Researcher: The target is alkylmercury lyase: MRVEMLIVPDCPNGPVLKERLELVLAGRTDVELAEHVVEGQAEAERRGMHGSPTLLVDGRDPFAEPDAPATVSCRLYRSADGRIGGAPSMEELRRVLGIPGTGTGGADRAAGRAG

The starting nanobody, numbered sequentially along its chain, is: QVQLQESGGGLVQPGGSLRLSCAASGFTFSDNNMYWVRQAPEKGLEWVSTIYPSDGSTYYKDSVKGRFTVSRDNAKNTLYLQMNSLKPEDAAQYYCAKGFLWIINGDPTLGDHIYRGQGTQVTVSS

Predicted complex (target, then binder):
């Protein structure tokens, strides 16, 4: 599994996401971790950056909205319980990375699906 | 408590060989990626080699490929680095490490939750 973090220079939320990724991925031996510092719009477009920080899992942003534009702006993440932060929560990271966690099965609800 | 203790450093001439060892305790050694890293005086830490636990795959910094060999003995909880054809630029404090390495702009960099020992000195001089 390839995990990439895309950030702009001096992004204050880059370190937050990096720490959370290391905690969630602890005990994994099959993960390649990369960080890319993106300095302009052209590179953001080539790499698929949707604000800073962006997480790519096997080349895809699991938090991207449909038709999300490439951008170097700051990004906000909303957790399932309504909290807002500059990086995905531990629970959201476990979900998108396929990492089992205690009690995470009940938090994954899609709109229009029975639970 | 994670503990790592490096040994086997010393003074060698250019072209010489050394074998470094790292004794590990306080974690399940056989389940962990292990790394060798080094630090020359007044420089940052530099990644040297990686060994994976499952398939035993090994990876090396380009400047040491073909000269250095990383290996592990899971029964002894010990990591090894065989260093052959040593060059003056290999002189550094060598550490074994546990945790994550990030590739940042093409360069391996230590993660925030890296563990390492006290290190062992390798000196290469004529």
């Amino acid at each position: 599994m390839r995990v990439e973090m895309l950030i702009v220079p001096d992004c204050p939320n880059g370190p937050v996401l990096k720490e959370r990724l290391e905690l969630v991925l602890a005990g994994r031996t099959d993960v390649e971790l990369a960080e890319h510092v993106v300095e302009g719009q052209a590179e953001a477009e080539r790499r698929g950056m949707h604000g800073s920080p962006t997480l790519l899992v096997d080349g895809r942003d699991p938090f991207a909205e449909p038709d999300a534009p490439a951008t170097v702006s700051c990004r906000l993440y909303r957790s399932a319980d309504g909290r807002i932060g500059g990086a995905p929560s531990m629970e959201e990271l476990r979900r998108v990375l396929g990492i089992p966690g205690t009690g995470t099965g009940g938090a994954d609800r899609a709109a229009g699906r029975a639970g | 408590q994670v503990q790592l203790q490096e040994s086997g450093g010393g003074l060698v001439q250019p072209g010489g060989s050394l074998r470094l060892s790292c004794a590990a305790s306080g974690f399940t050694f056989s389940d962990n990626n292990m790394y060798w890293v080094r630090q020359a005086p007044e420089k940052g830490l530099e990644w040297v080699s990686t060994i994976y636990p499952s398939d035993g795959s090994t990876y090396y910094k380009d400047s040491v490929k073909g000269r250095f060999t990383v290996s592990r003995d899971n029964a002894k909880n010990t990591l090894y680095l065989q260093m052959n054809s040593l060059k003056p630029e290999d002189a550094a404090q060598y550490y074994c490490a546990k945790g994550f390495l990030w590739i940042i702009n093409g360069d391996p960099t230590l993660g925030d939750h890296i563990y390492r020992g006290q290190g062992t000195q390798v000196t290469v001089s004529s």

Modeller: All structures and binding changes here are computed predictions, with nothing measured in a lab.

Researcher: What does D112P/H113N do in CDR3?

Modeller: Predicted binding is greatly reduced. The binder's Asp112 and His113 both hydrogen-bond to Glu22 on a target helix, and His113 also rests against target Leu23. The variant has no reliable pose, and neither mutation can be blamed alone.

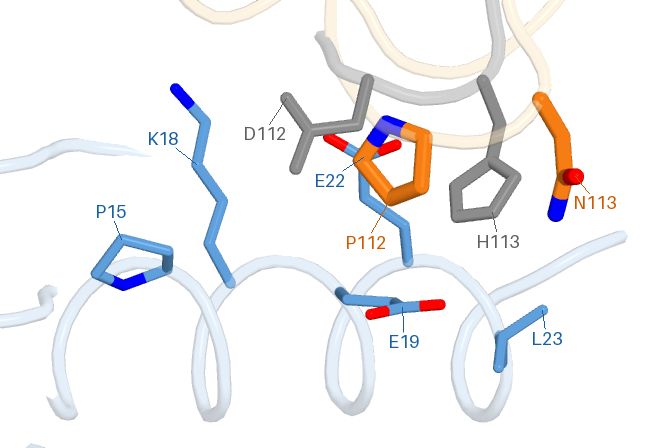
D112P/H113N overlaid on the parent pose, with old side chains gray, new ones orange and target residues, including Glu22 and Leu23, blue. In every panel, a dashed line is a polar contact in that particular model; the description keeps to bonds found in a majority of the models.

Researcher: And G111Q/D112H?

Modeller: It underperforms badly in silico. Gly111 only grazes target Glu22, while Asp112 puts a like charge beside it. Removing that repulsion sounds helpful, but no convincing complex emerges, perhaps because the loop needs glycine's flexibility.

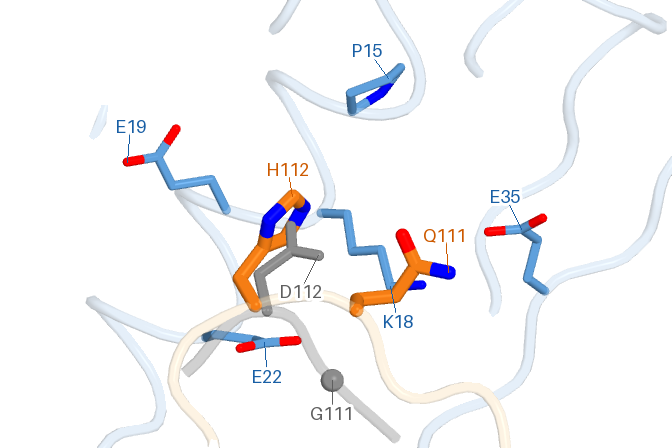
G111Q/D112H overlaid on the parent pose near target Lys18, Glu19 and Glu22.

Researcher: What about G111H/H113R?

Modeller: That is predicted to be very damaging. Arginine could in principle pair with target Glu22, the partner of His113, but the binder's placement becomes uncertain. Losing Gly111 may again contribute.

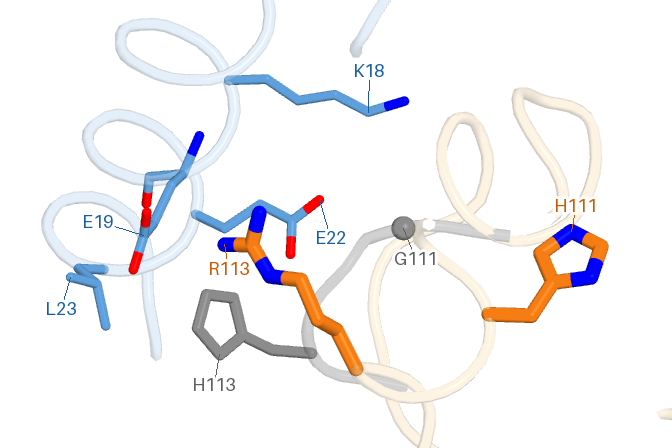
G111H/H113R overlaid on the parent pose near target Glu22 and Leu23.

Researcher: How does I103E/H113N fare?

Modeller: Predicted binding is improved, and this becomes the parent sequence. Like isoleucine, Glu103 in CDR3 forms backbone hydrogen bonds with Leu33 and Glu35 on a target strand and lies against its Ala34. It also adds a salt bridge to target Arg2.

Asn113 keeps the bonds to target Glu22 but loses the Leu23 contact. The pose shifts, bringing binder Asp112 against target Lys18 and away from the charge of Glu22. Better charge matching may explain the gain, though both mutations arrive together.

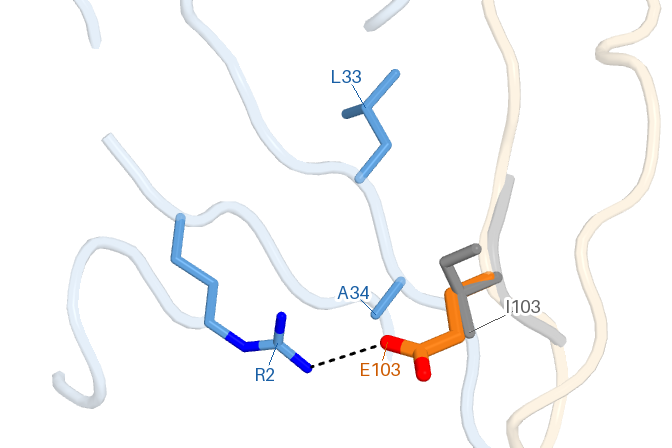
I103E beside target Arg2, Leu33 and Ala34.

Researcher: What follows from F100V/I104A in CDR3?

Modeller: Predicted binding is sharply reduced, with no dependable pose. Phe100 nestles among target Glu22, Leu25, Ala26 and Leu33, and Ile104 leans on target Glu35. Smaller side chains probably cover these surfaces poorly.

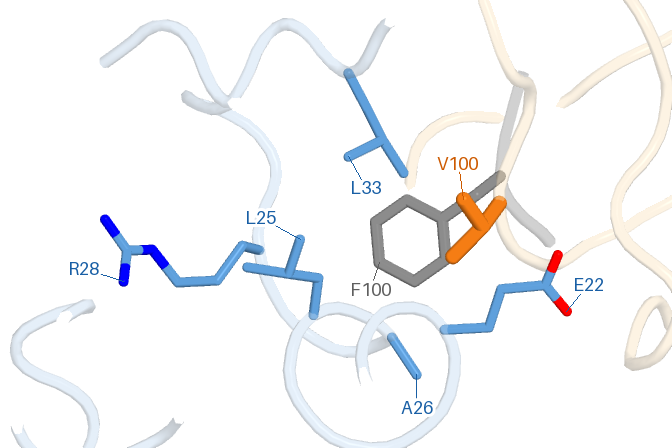
F100V beside target Glu22, Leu25, Ala26 and Leu33.

Researcher: And D112P by itself?

Modeller: It outperforms the parent sequence in silico and is carried forward. In a shifted pose, proline gives up the backbone hydrogen bond to target Glu22 but sits against both Lys18 and Glu22. It may help by stiffening the loop and removing an acid near an acidic surface.

This design differs from the earlier D112P/H113N variant only by I103E, so Glu103 makes a large predicted difference in this setting.

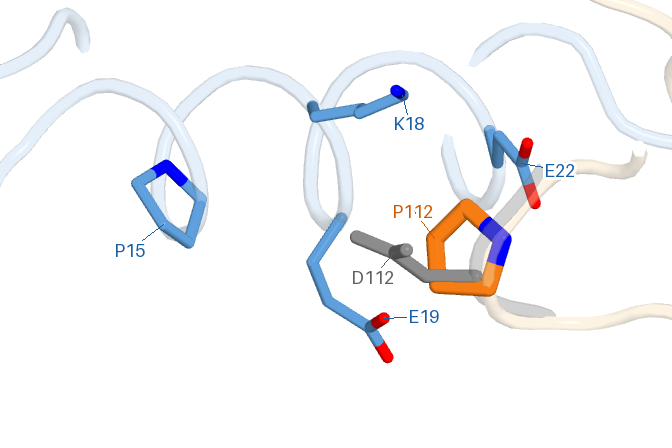
D112P beside target Lys18 and Glu22.

Researcher: What does N33A/E103I give?

Modeller: A large reduction in predicted binding. Asn33 in CDR1 contacts Thr29 in a target loop, Glu103 pairs with the target strand, and the variant cannot be placed reliably. The Arg2 salt bridge is already absent from the parent's pose, so the contacts do not explain a preference for glutamate.

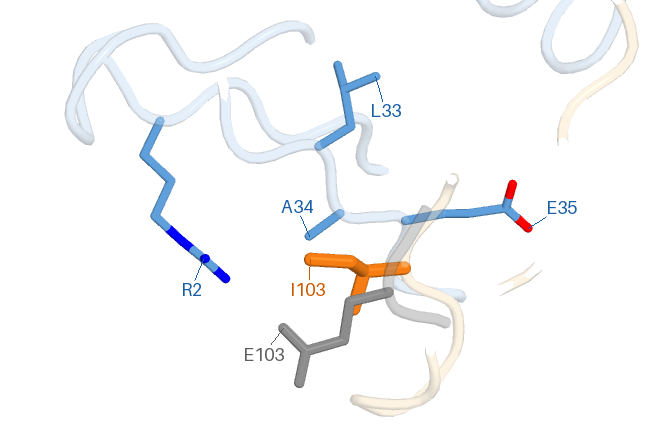
E103I overlaid on the parent pose near target Arg2, Leu33, Ala34 and Glu35.

Researcher: How about L101R in CDR3?

Modeller: It is predicted to be highly damaging. Leu101 only brushes target Leu33, yet arginine leaves no credible binding mode. A long, charged side chain may disturb the loop between binder Phe100 and Trp102.

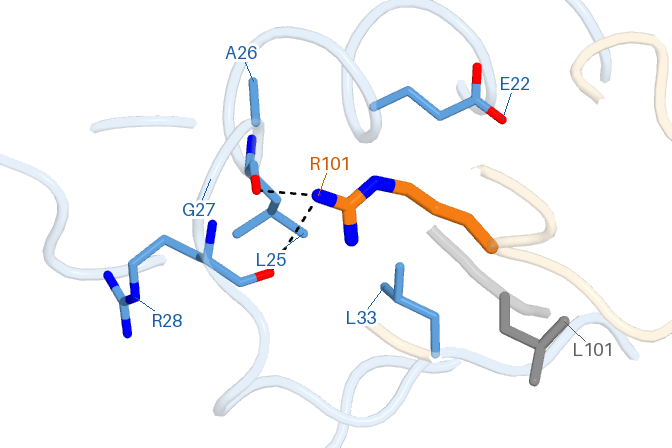
L101R with target Leu25, Ala26 and Leu33.

Researcher: And F100L/G111T?

Modeller: This variant falls far below the parent sequence in silico and has no settled pose. Leucine is hydrophobic but may not replace the Phe100 ring between the target's helix and strand. Threonine could also restrict the backbone where Gly111 skims target Glu22.

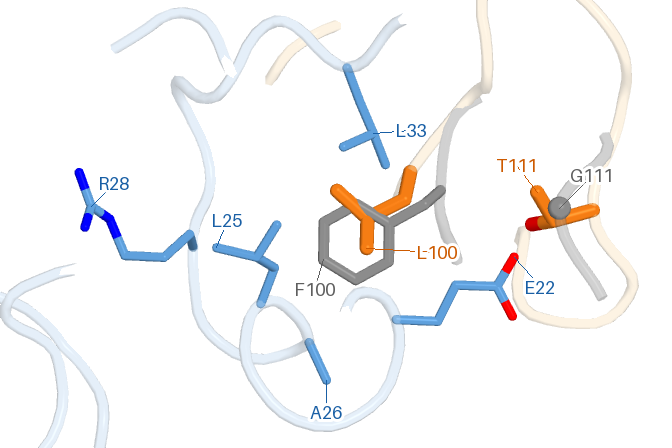
F100L/G111T with target Glu22, Leu25 and Leu33.

Researcher: What happens with D31H/I104S?

Modeller: Predicted binding is much reduced. Asp31 in CDR1 lightly touches target Gly27 and Thr29, and Ile104 rests on target Glu35. The pose moves, and neither replacement keeps a stable contact. Lost isoleucine packing is a plausible cause, but it is not isolated.

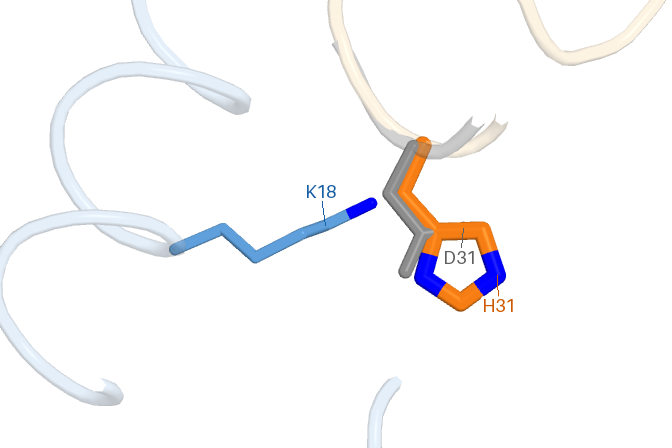
D31H near target Lys18, with the old binder overlaid on the new pose.

Researcher: And N32H/E103I?

Modeller: It underperforms severely in silico, leaving the pose unresolved. Asn32 in CDR1 has only a marginal contact with target Thr29. The result fits a preference for Glu103 along the target strand, though His32 may also hurt.

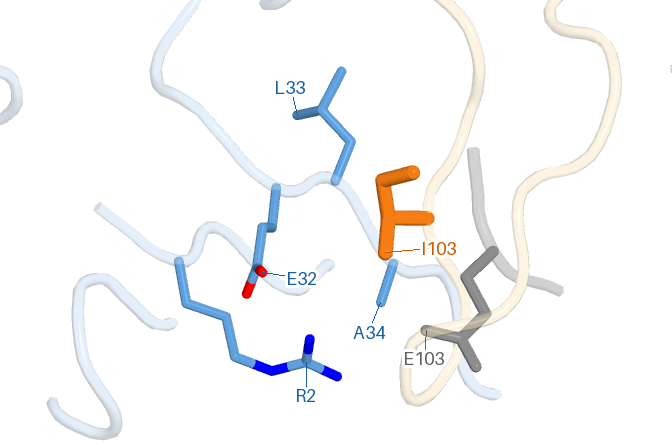
E103I overlaid on the parent pose near target Arg2, Glu32, Leu33 and Ala34.

Researcher: What does P108R do in CDR3?

Modeller: The mutation is predicted to be very damaging. Pro108 has no lasting target contact, and the variant has no trustworthy pose, so contacts offer no explanation. Proline may help shape the loop.

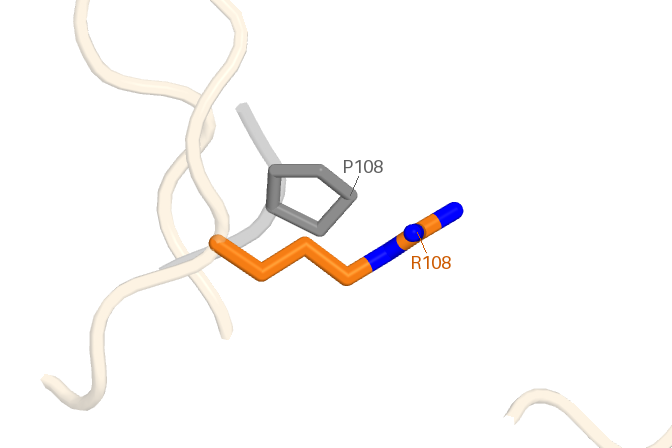
P108R, with no target residue close enough to draw.

Researcher: How does P53Y/W102P fare?

Modeller: Predicted binding is drastically reduced, and no clear complex emerges. Pro53 in CDR2 meets target Thr29. Trp102 in CDR3 spans target Lys18, Leu21, Glu22, Leu33 and Ala34, and hydrogen-bonds to Glu22. Proline can supply neither that broad surface nor a hydrogen-bond donor, although the bulky Tyr53 may share the blame.

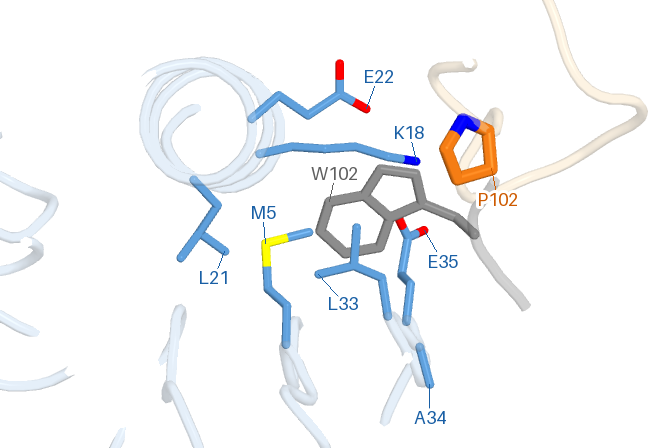
W102P overlaid on the parent pose near target Lys18, Leu21, Glu22 and Leu33.

Researcher: What about L101T/G111M?

Modeller: It greatly underperforms in silico and cannot be positioned with confidence. Leu101 and Gly111 scarcely reach target Leu33 and Glu22, respectively, so altered loop shape seems likelier than lost packing.

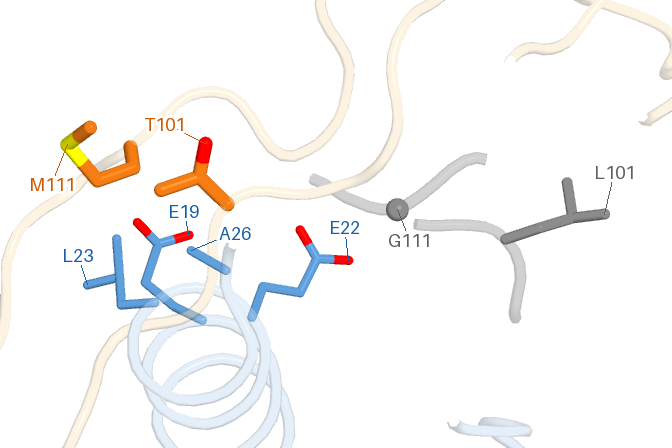
L101T/G111M overlaid on the parent pose near target Glu19, Glu22, Leu23 and Ala26.

Researcher: And F100W/N113S?

Modeller: Predicted binding is reduced. Trp100 keeps most of phenylalanine's partners but trades target Ala26 for Arg28 and Val31. Ser113 still bonds to target Glu22 but lacks the hydrogen bond that Asn113 makes to Glu19 in the parent's pose. Binder Asn33 also loses target Thr29. Either the larger ring or the shorter polar side chain could be responsible.

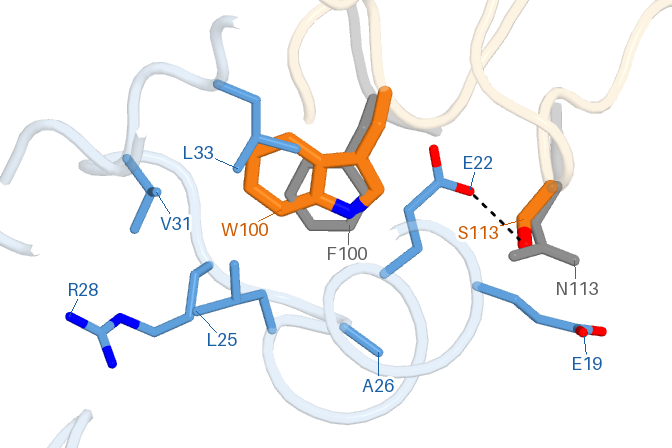
F100W/N113S with target Glu19, Glu22, Ala26, Arg28 and Val31.

Researcher: What does W102E do?

Modeller: It is predicted to be severely damaging, with no reliable pose. This single mutation removes the ring bridging the target's helix and strand, and probably puts a repelling charge where tryptophan donates a hydrogen bond to target Glu22.

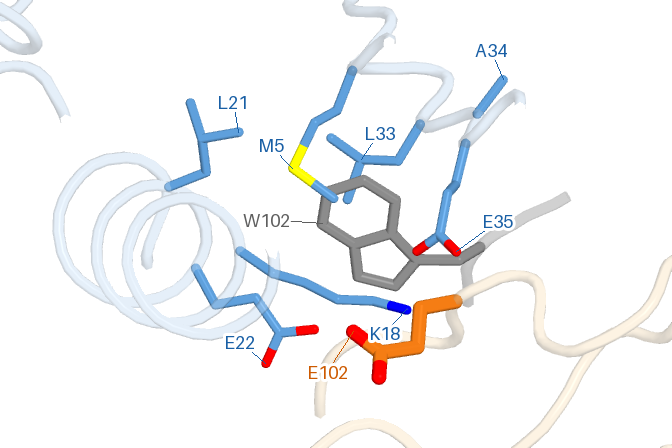
W102E overlaid on the parent pose near target Lys18, Leu21, Glu22 and Leu33.

Researcher: How about L101V/L110P in CDR3?

Modeller: The pair is predicted to be advantageous and is kept. Val101, like leucine, just grazes target Leu33, and position 110 has no persistent target contact before or after. The pose shifts, however, and binder Asn105 gains hydrogen bonds to the backbone of target Glu35 and Val37. The mutations may seat the loop better along the strand, but their contributions cannot be separated.

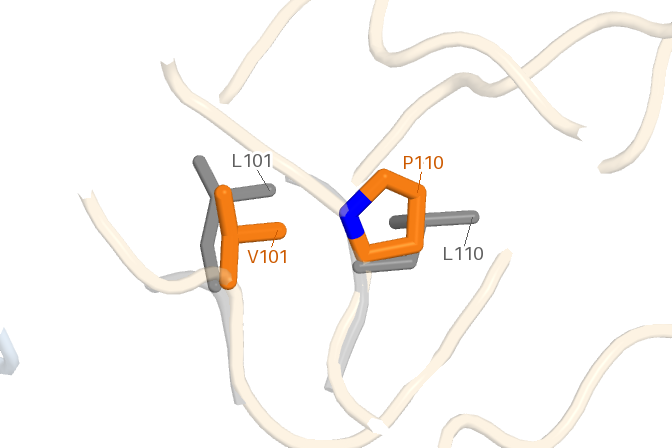
L101V/L110P, with no target residue close enough to draw.

Researcher: Which design is best overall?

Modeller: L101V/I103E/L110P/D112P/H113N, which has a confidently modelled interface and far outperforms the start in silico: QVQLQESGGGLVQPGGSLRLSCAASGFTFSDNNMYWVRQAPEKGLEWVSTIYPSDGSTYYKDSVKGRFTVSRDNAKNTLYLQMNSLKPEDAAQYYCAKGFVWEINGDPTPGPNIYRGQGTQVTVSS

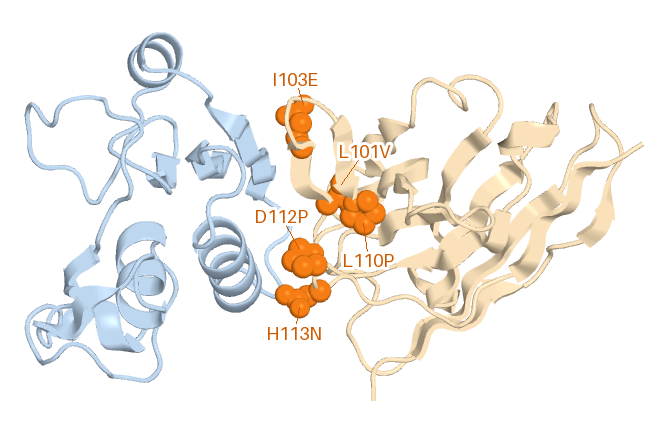
The final complex, with the target pale blue, the binder pale orange and side chains that differ from the start as orange spheres.

Researcher: What does this target want from a binder?

Modeller: The predictions favor a CDR3 that grips both helix and strand. Aromatic Phe100 and Trp102 cover the patch around target Leu21, Leu25 and Leu33. Acidic Glu103, hydrophobic Ile104 and polar Asn105 follow the target strand, held largely by backbone hydrogen bonds. At the helix, uncharged Pro112 fits against target Lys18 and Glu22, while Asn113 hydrogen-bonds to Glu19 and Glu22. Binder Asn33 and Pro53 add contacts with target Thr29.

The predictions also favor keeping Gly111 and Pro108 and combining Val101 with Pro110, probably for loop shape. They argue directly against arginine at binder position 101 or 108, glutamate at 102, and isoleucine at 103 alongside Pro112 and Asn113. Resizing Phe100, shrinking Ile104 and replacing Gly111 also look risky, though that evidence comes only from paired mutations.